# Shaping an antibody Fv against an FeS cluster biogenesis protein

The surface covered by this binder was a patchwork of loops, strands and short helices, with hydrophobic side chains lying among charged ones. It belonged to an FeS cluster biogenesis domain-containing protein from Ligilactobacillus saerimneri, and the binder was an antibody Fv.

Target sequence: MAQITITPAALAILKQKELTDKTMLLITDDAGGKYSIDGGACSIGGKFSIIIVDELEPQYDIKLEGPEGINFYTSNYDMTFLGDGLKLDAKYGALRLSNSNKLLDTFLGIADAKDILAYLDDKSNTEVGNC

Starting design: VH: EVQLVQSGAEVKKPGASVKVSCKASGYRFGLRAIYWVRQAPGQGLEWIGEIFKFTGRINFNEKFKSRATLTVDTSTSTAYLELSSLRSEDTAVYYCARGSGFDYWGQGTLVTVSS VL: DIQMTQSPSSLSASVGDRVTITCKASQNILHILAWFQQKPGKAPKGLIRSASHLQSGVPSRFSGSGSGTDFTLTISSLQPEDFATYYCQQAFTSLWTFGQGTKVEIK

All the structures and binding changes here were predicted by computation, and none was observed in an experiment. Binder residues carry a VH or VL label, target residues carry none, and numbering runs sequentially along each chain rather than by an antibody scheme.

Let us get our bearings. A target loop presented I37, D38 and I44 and led into a strand bearing K47. The stretch from K102 to I110 met CDR-L3 and CDR-H2, while the Y119 helix and the acidic E127 faced VH. Each trial was built on the best design so far, which we will call the reference.

1. Adding VH F54->I to the binder was predicted to make binding much weaker. In CDR-H2, the phenylalanine had rested against A111 and the helix residues D115, I116 and Y119. The variant could not be placed reliably on the target, so we can only infer that, in this background, a smaller side chain covered too little of that patch. The starting design remained the reference.

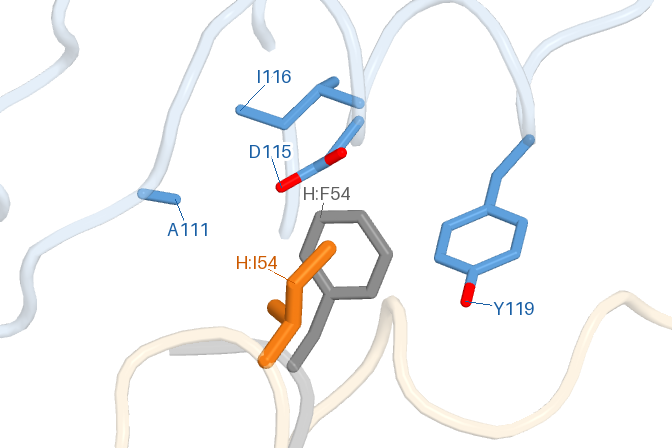
VH F54->I beside A111, D115, I116 and Y119, with the old side chain gray, the new one orange and target residues blue. Each close-up shows one of several predicted models, with close polar atoms joined by dashes; a bond that most other predictions lack is treated as absent in the text.

2. Carrying VH L31->Y/S100->L and VL A91->F/S94->I, the binder was severely impaired in predicted binding, and the set was dropped. VH S100 had hydrogen-bonded to D30 and D38, and VL S94 to D105 and the T106 backbone. Hydrophobic replacements lacked those hydroxyls, while the new rings added bulk near Y119 and I44. With no dependable structure, the causes could not be separated.

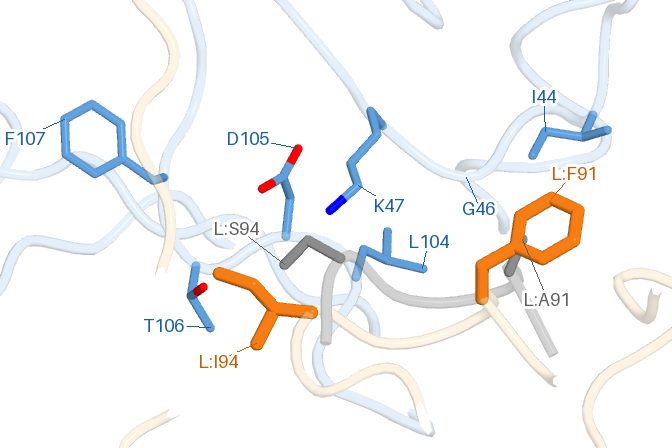
VL S94->I/A91->F, laid onto the reference pose near I44, K47, D105 and T106.

3. The VH I58->T/R98->K/S100->R variant's computed affinity sank far below that of the reference, which stayed in place. In CDR-H3, VH R98 had formed a salt bridge with E127 and VH S100 had bonded to D30 and D38; VH I58 only grazed F107. A shorter lysine may have reached E127 less well, but no trustworthy pose emerged to show it.

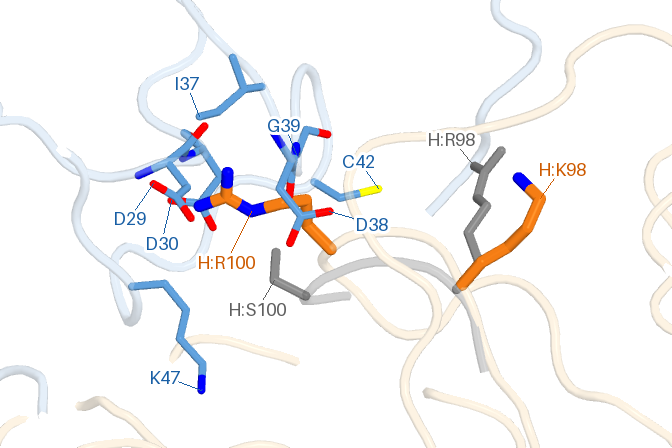
VH S100->R/R98->K, laid onto the reference pose near D29, D30, D38 and C42.

4. Introducing VH R28->K and VL Q55->E/T93->I was expected to weaken binding greatly. VH R28 had leaned on N125, VL T93 had brushed G46, L103 and L104, and VL Q55 had no lasting partner. These modest contacts did not explain so large a loss, and the variant's placement was uncertain. It was set aside.

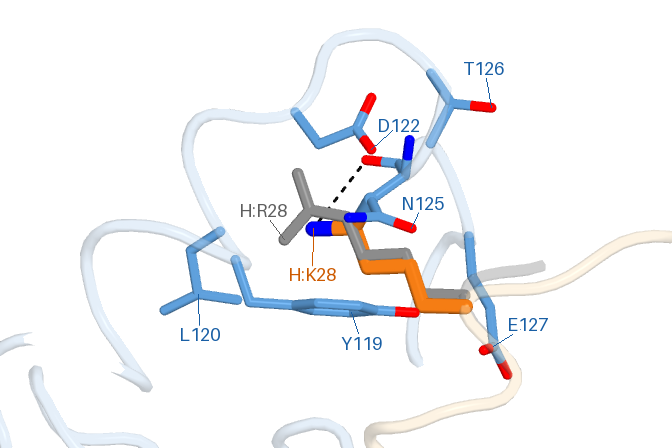
VH R28->K with Y119, D122, N125 and E127.

5. With VH A33->R/G56->D, the binder improved in modelled binding. Alanine in CDR-H1 had hardly reached D38, whereas VH R33 formed salt bridges with D29 and D38, at the price of lying near the positive K47. VH D56, like the glycine, merely skimmed F107. Pairing with the aspartates was the likelier explanation, although neither substitution was tested alone. Both entered the new reference.

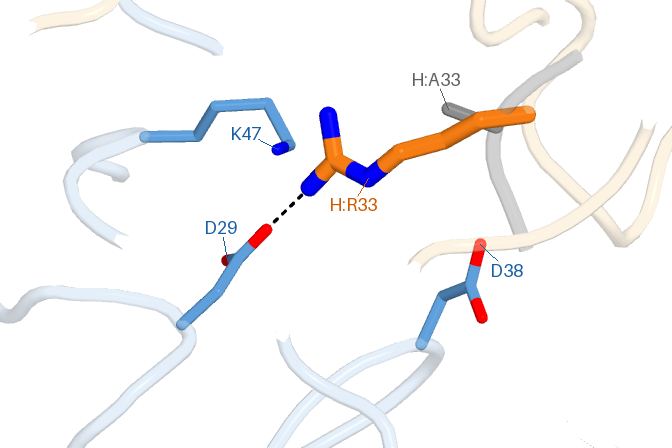
VH A33->R with D29, D38 and K47.

6. The VL A91->L variant's predicted affinity fell far below the reference. Leucine kept this CDR-L3 position's contact with I44 and its backbone hydrogen bond to G46. Elsewhere, though, VH Y104 let go of N130 and VH S100 lost its backbone bond to D38. Extra bulk may have nudged the neighbouring CDR-H3 out of place. Alanine stayed.

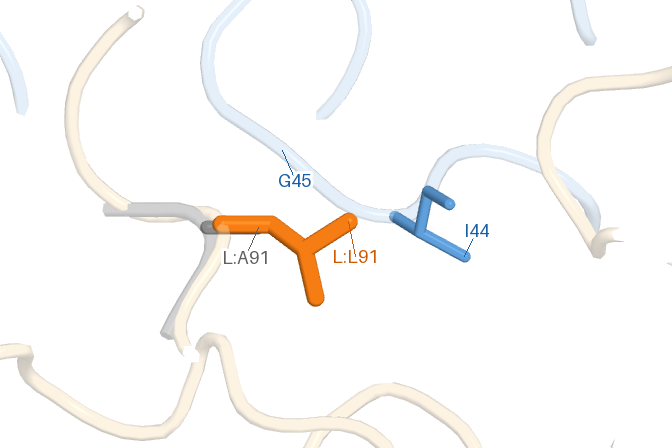
VL A91->L beside I44 and G45.

7. Adding VH L31->F made little difference to predicted binding. Both side chains lay against Y119, though the backbone hydrogen bond to it disappeared. New bonds to the I37, I44 and C131 backbones seemed to be offset by lost contacts, including VH F52 with I37 and VH Y104 with N130. The reference kept leucine.

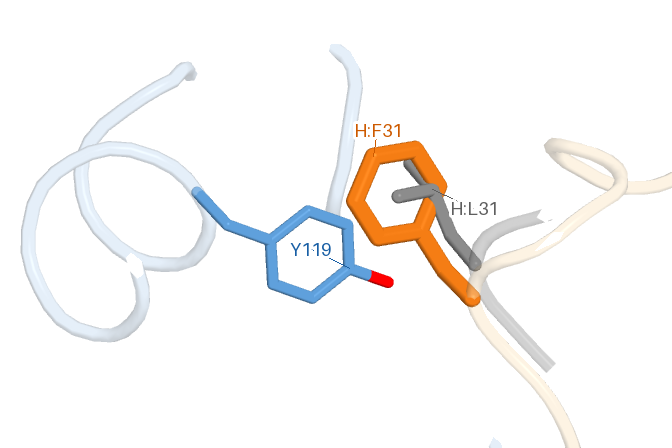
VH L31->F beside Y119.

8. Carrying VH S100->D and VL L95->M, the binder was essentially unchanged in computed binding. VH D100 traded hydrogen bonds with D38 for an approach between like charges, and VL M95 gave up leucine's contacts with L103 and T106. VL S94 gained a bond to T106, but the contacts did not fully explain this tolerance. Neither substitution was kept.

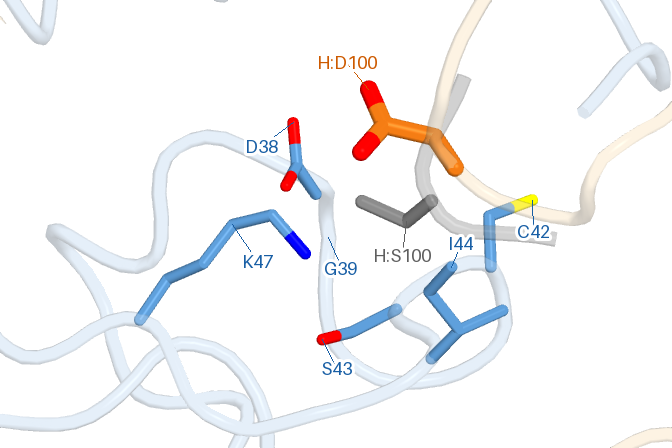
VH S100->D with D38, C42, S43, I44 and K47.

9. For VH F54->L/D56->G with VL Q27->R/A91->G, modelled affinity dropped far below the reference, which was retained. The set shrank the side chains meeting the Y119 helix and I44, put a positive charge near K102, and undid VH D56. Lost packing and repulsion were both plausible, but no reliable complex was obtained.

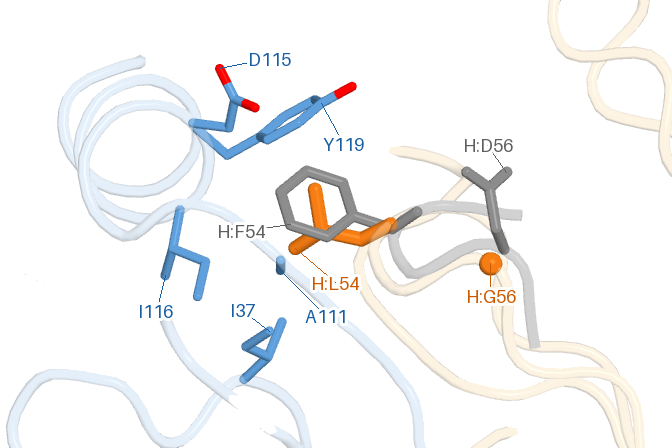
VH F54->L/D56->G with I37, D115, I116 and Y119.

10. Introducing VH Y27->R and VL A91->Y/F92->Q was predicted to make binding far weaker. The rings of VH Y27, against E127, and VL F92, against F81 and K102, gave way to polar chains. VL position 91 again received bulk, which had been costly by itself in trial 6. The binding mode was unresolved, and nothing was carried forward.

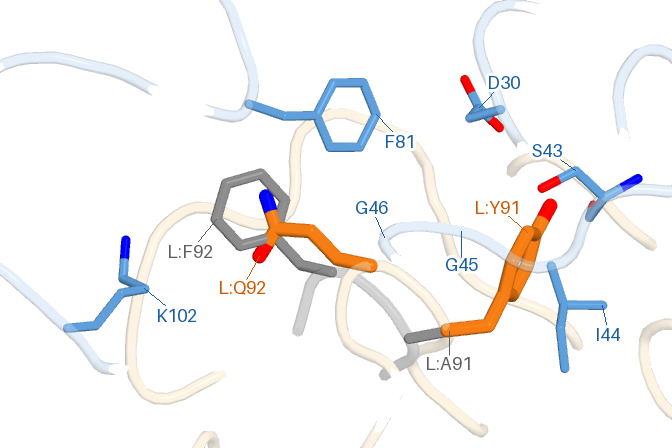
VL F92->Q/A91->Y, laid onto the reference pose near I44, G46, F81 and K102.

11. Bearing VH T55->G and VL Q89->R/F92->M/S94->G, the binder was heavily impaired in predicted binding. VH T55 and VL S94 had paired backbone to backbone with the strand residues I110 and L104, and flexible glycines may have loosened those pairings. The set also removed the ring beside F81 and put a charge near I44. It yielded no convincing pose and was discarded.

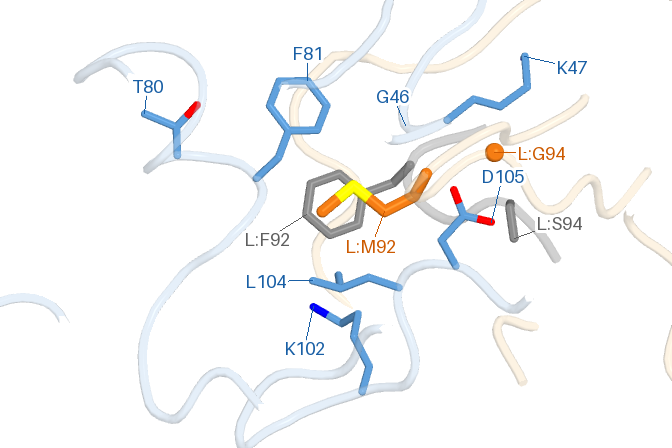
VL S94->G/F92->M, laid onto the reference pose near F81, K102, L104 and D105.

12. The VL Q27->D variant's predicted affinity rose above the reference. Glutamine in CDR-L1 had scarcely met K102, while aspartate settled against it in a salt bridge. VL I2 also reached K102, although VH lost hydrogen bonds to D38 and N130. Here the gain belonged to one substitution, most likely through charge pairing, and this variant became the reference.

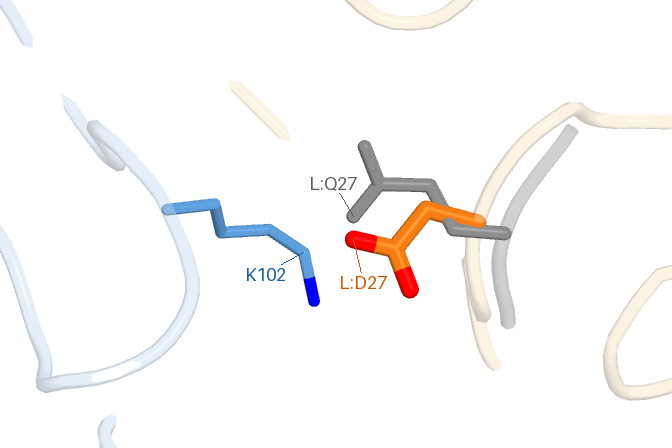
VL Q27->D beside K102.

13. Adding VH L31->F/F54->I/I58->R and VL H31->R left expected binding about the same. VH I54 touched Y119 but lost I37, D115 and I116, while VH F31 lay on Y119 and bonded to it through its own backbone. Neither arginine engaged the target much. Notice that the substitution from trial 1 was tolerated here, suggesting that its cost depended on its surroundings. The reference did not change.

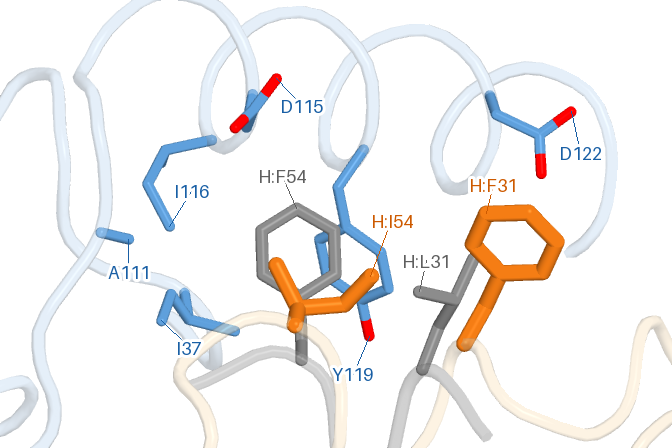
VH F54->I/L31->F with I37, D115, I116 and Y119.

14. Carrying VH R28->K/R57->K, the binder improved in computed binding and became the reference. VH K57 preserved the salt bridge to D105 and the hold on F107, while VH K28 lost N125. Elsewhere, VH R32 and VL R49 gained bonds to the N125 and C42 backbones, but salt bridges to D29 and D38 disappeared. The contacts offered no clear reason for the gain.

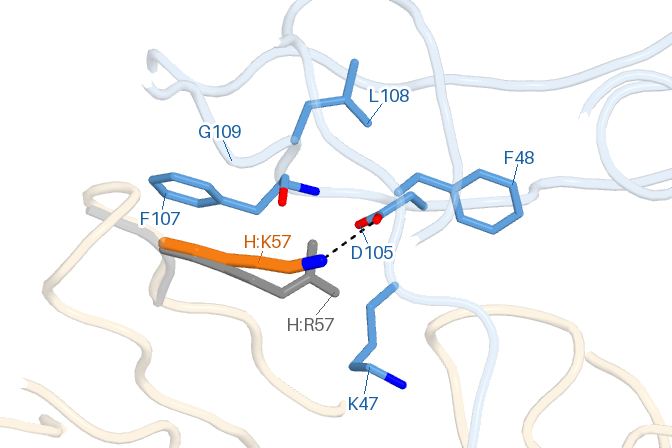
VH R57->K with K47, F48, D105 and F107.

15. The VH F52->I/F54->I/K57->R/G99->E variant's modelled affinity climbed above the reference. Where glycine had offered almost nothing, VH E99 formed a salt bridge with K47 and hydrogen bonds to S43 and the I44 backbone, despite the nearby negative D38. VH I52 met K47 instead of I37, VH I54 retained I37 and Y119, and the restored VH R57 added contacts with G46 and K47. Fuller engagement around K47 plausibly helped, though no substitution could take sole credit. All were carried forward.

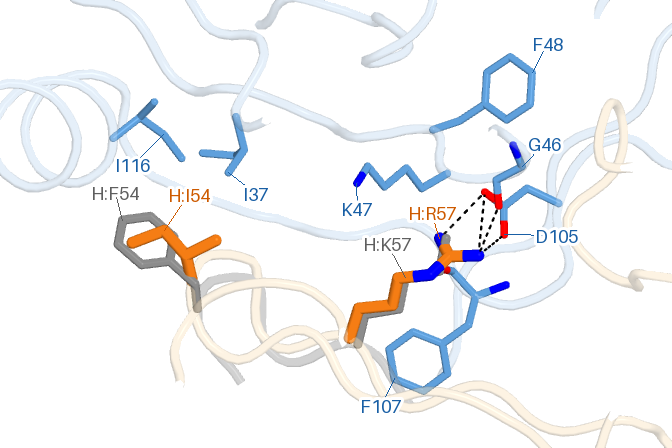
VH K57->R/F54->I with I37, G46, K47, D105 and F107.

16. Adding VH Y35->F/S100->R and VL S50->H was predicted to make binding tighter. VH R100 exchanged serine's bond to D38 for a salt bridge with E127 and contact with C42. VL H50, at a previously idle CDR-L2 position, met A41 and bonded to the S43 backbone, while VH F35 stayed against I44. VH R100 had also appeared in trial 3, so any benefit from it probably depended on its companions. The set was kept.

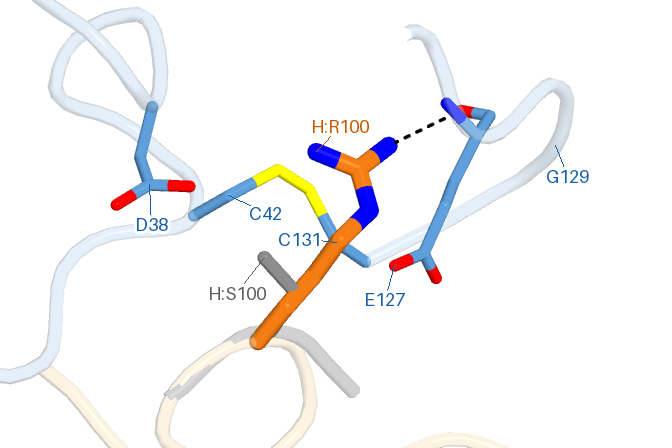
VH S100->R with D38, C42, E127, G129 and C131.

The design from trial 16 was the best overall, with predicted binding far better than at the start and a confidently modelled interface. It carried VH R28->K/A33->R/Y35->F/F52->I/F54->I/G56->D/G99->E/S100->R and VL Q27->D/S50->H.

Final design: VH: EVQLVQSGAEVKKPGASVKVSCKASGYKFGLRRIFWVRQAPGQGLEWIGEIIKITDRINFNEKFKSRATLTVDTSTSTAYLELSSLRSEDTAVYYCARERGFDYWGQGTLVTVSS VL: DIQMTQSPSSLSASVGDRVTITCKASDNILHILAWFQQKPGKAPKGLIRHASHLQSGVPSRFSGSGSGTDFTLTISSLQPEDFATYYCQQAFTSLWTFGQGTKVEIK

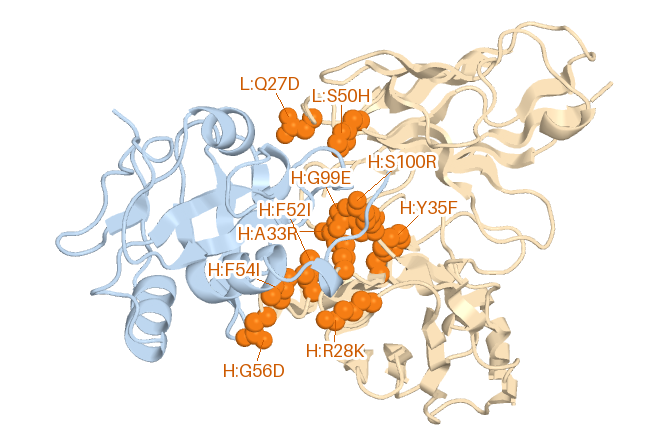
The whole final complex, with the target pale blue, the binder pale orange and side chains that differ from the start as orange spheres.

So what did this target want? The predictions favored complementary charges: an acid at VL 27 near K102, glutamate at VH 99 facing K47, a basic residue at VH 57 for D105, and arginines at VH 98 and 100 for E127. Of these, only the first was tested alone. They also favored designs with hydrogen bond donors along the S43 to G46 backbone, supplied by VH R33 and VL H50.

Hydrophobic cover came from VH F35, VH F102 and VL W96 around I44, and from VL F92 against F81. VH 54 covered the Y119 helix, where isoleucine served in place of phenylalanine only alongside other changes. The predictions favored keeping alanine at VL 91 and avoiding bulk there. More tentatively, because the evidence came from combined substitutions, they favored preserving the ring at VL 92 and keeping the small polar VH T55 and VL S94 against the target's strands.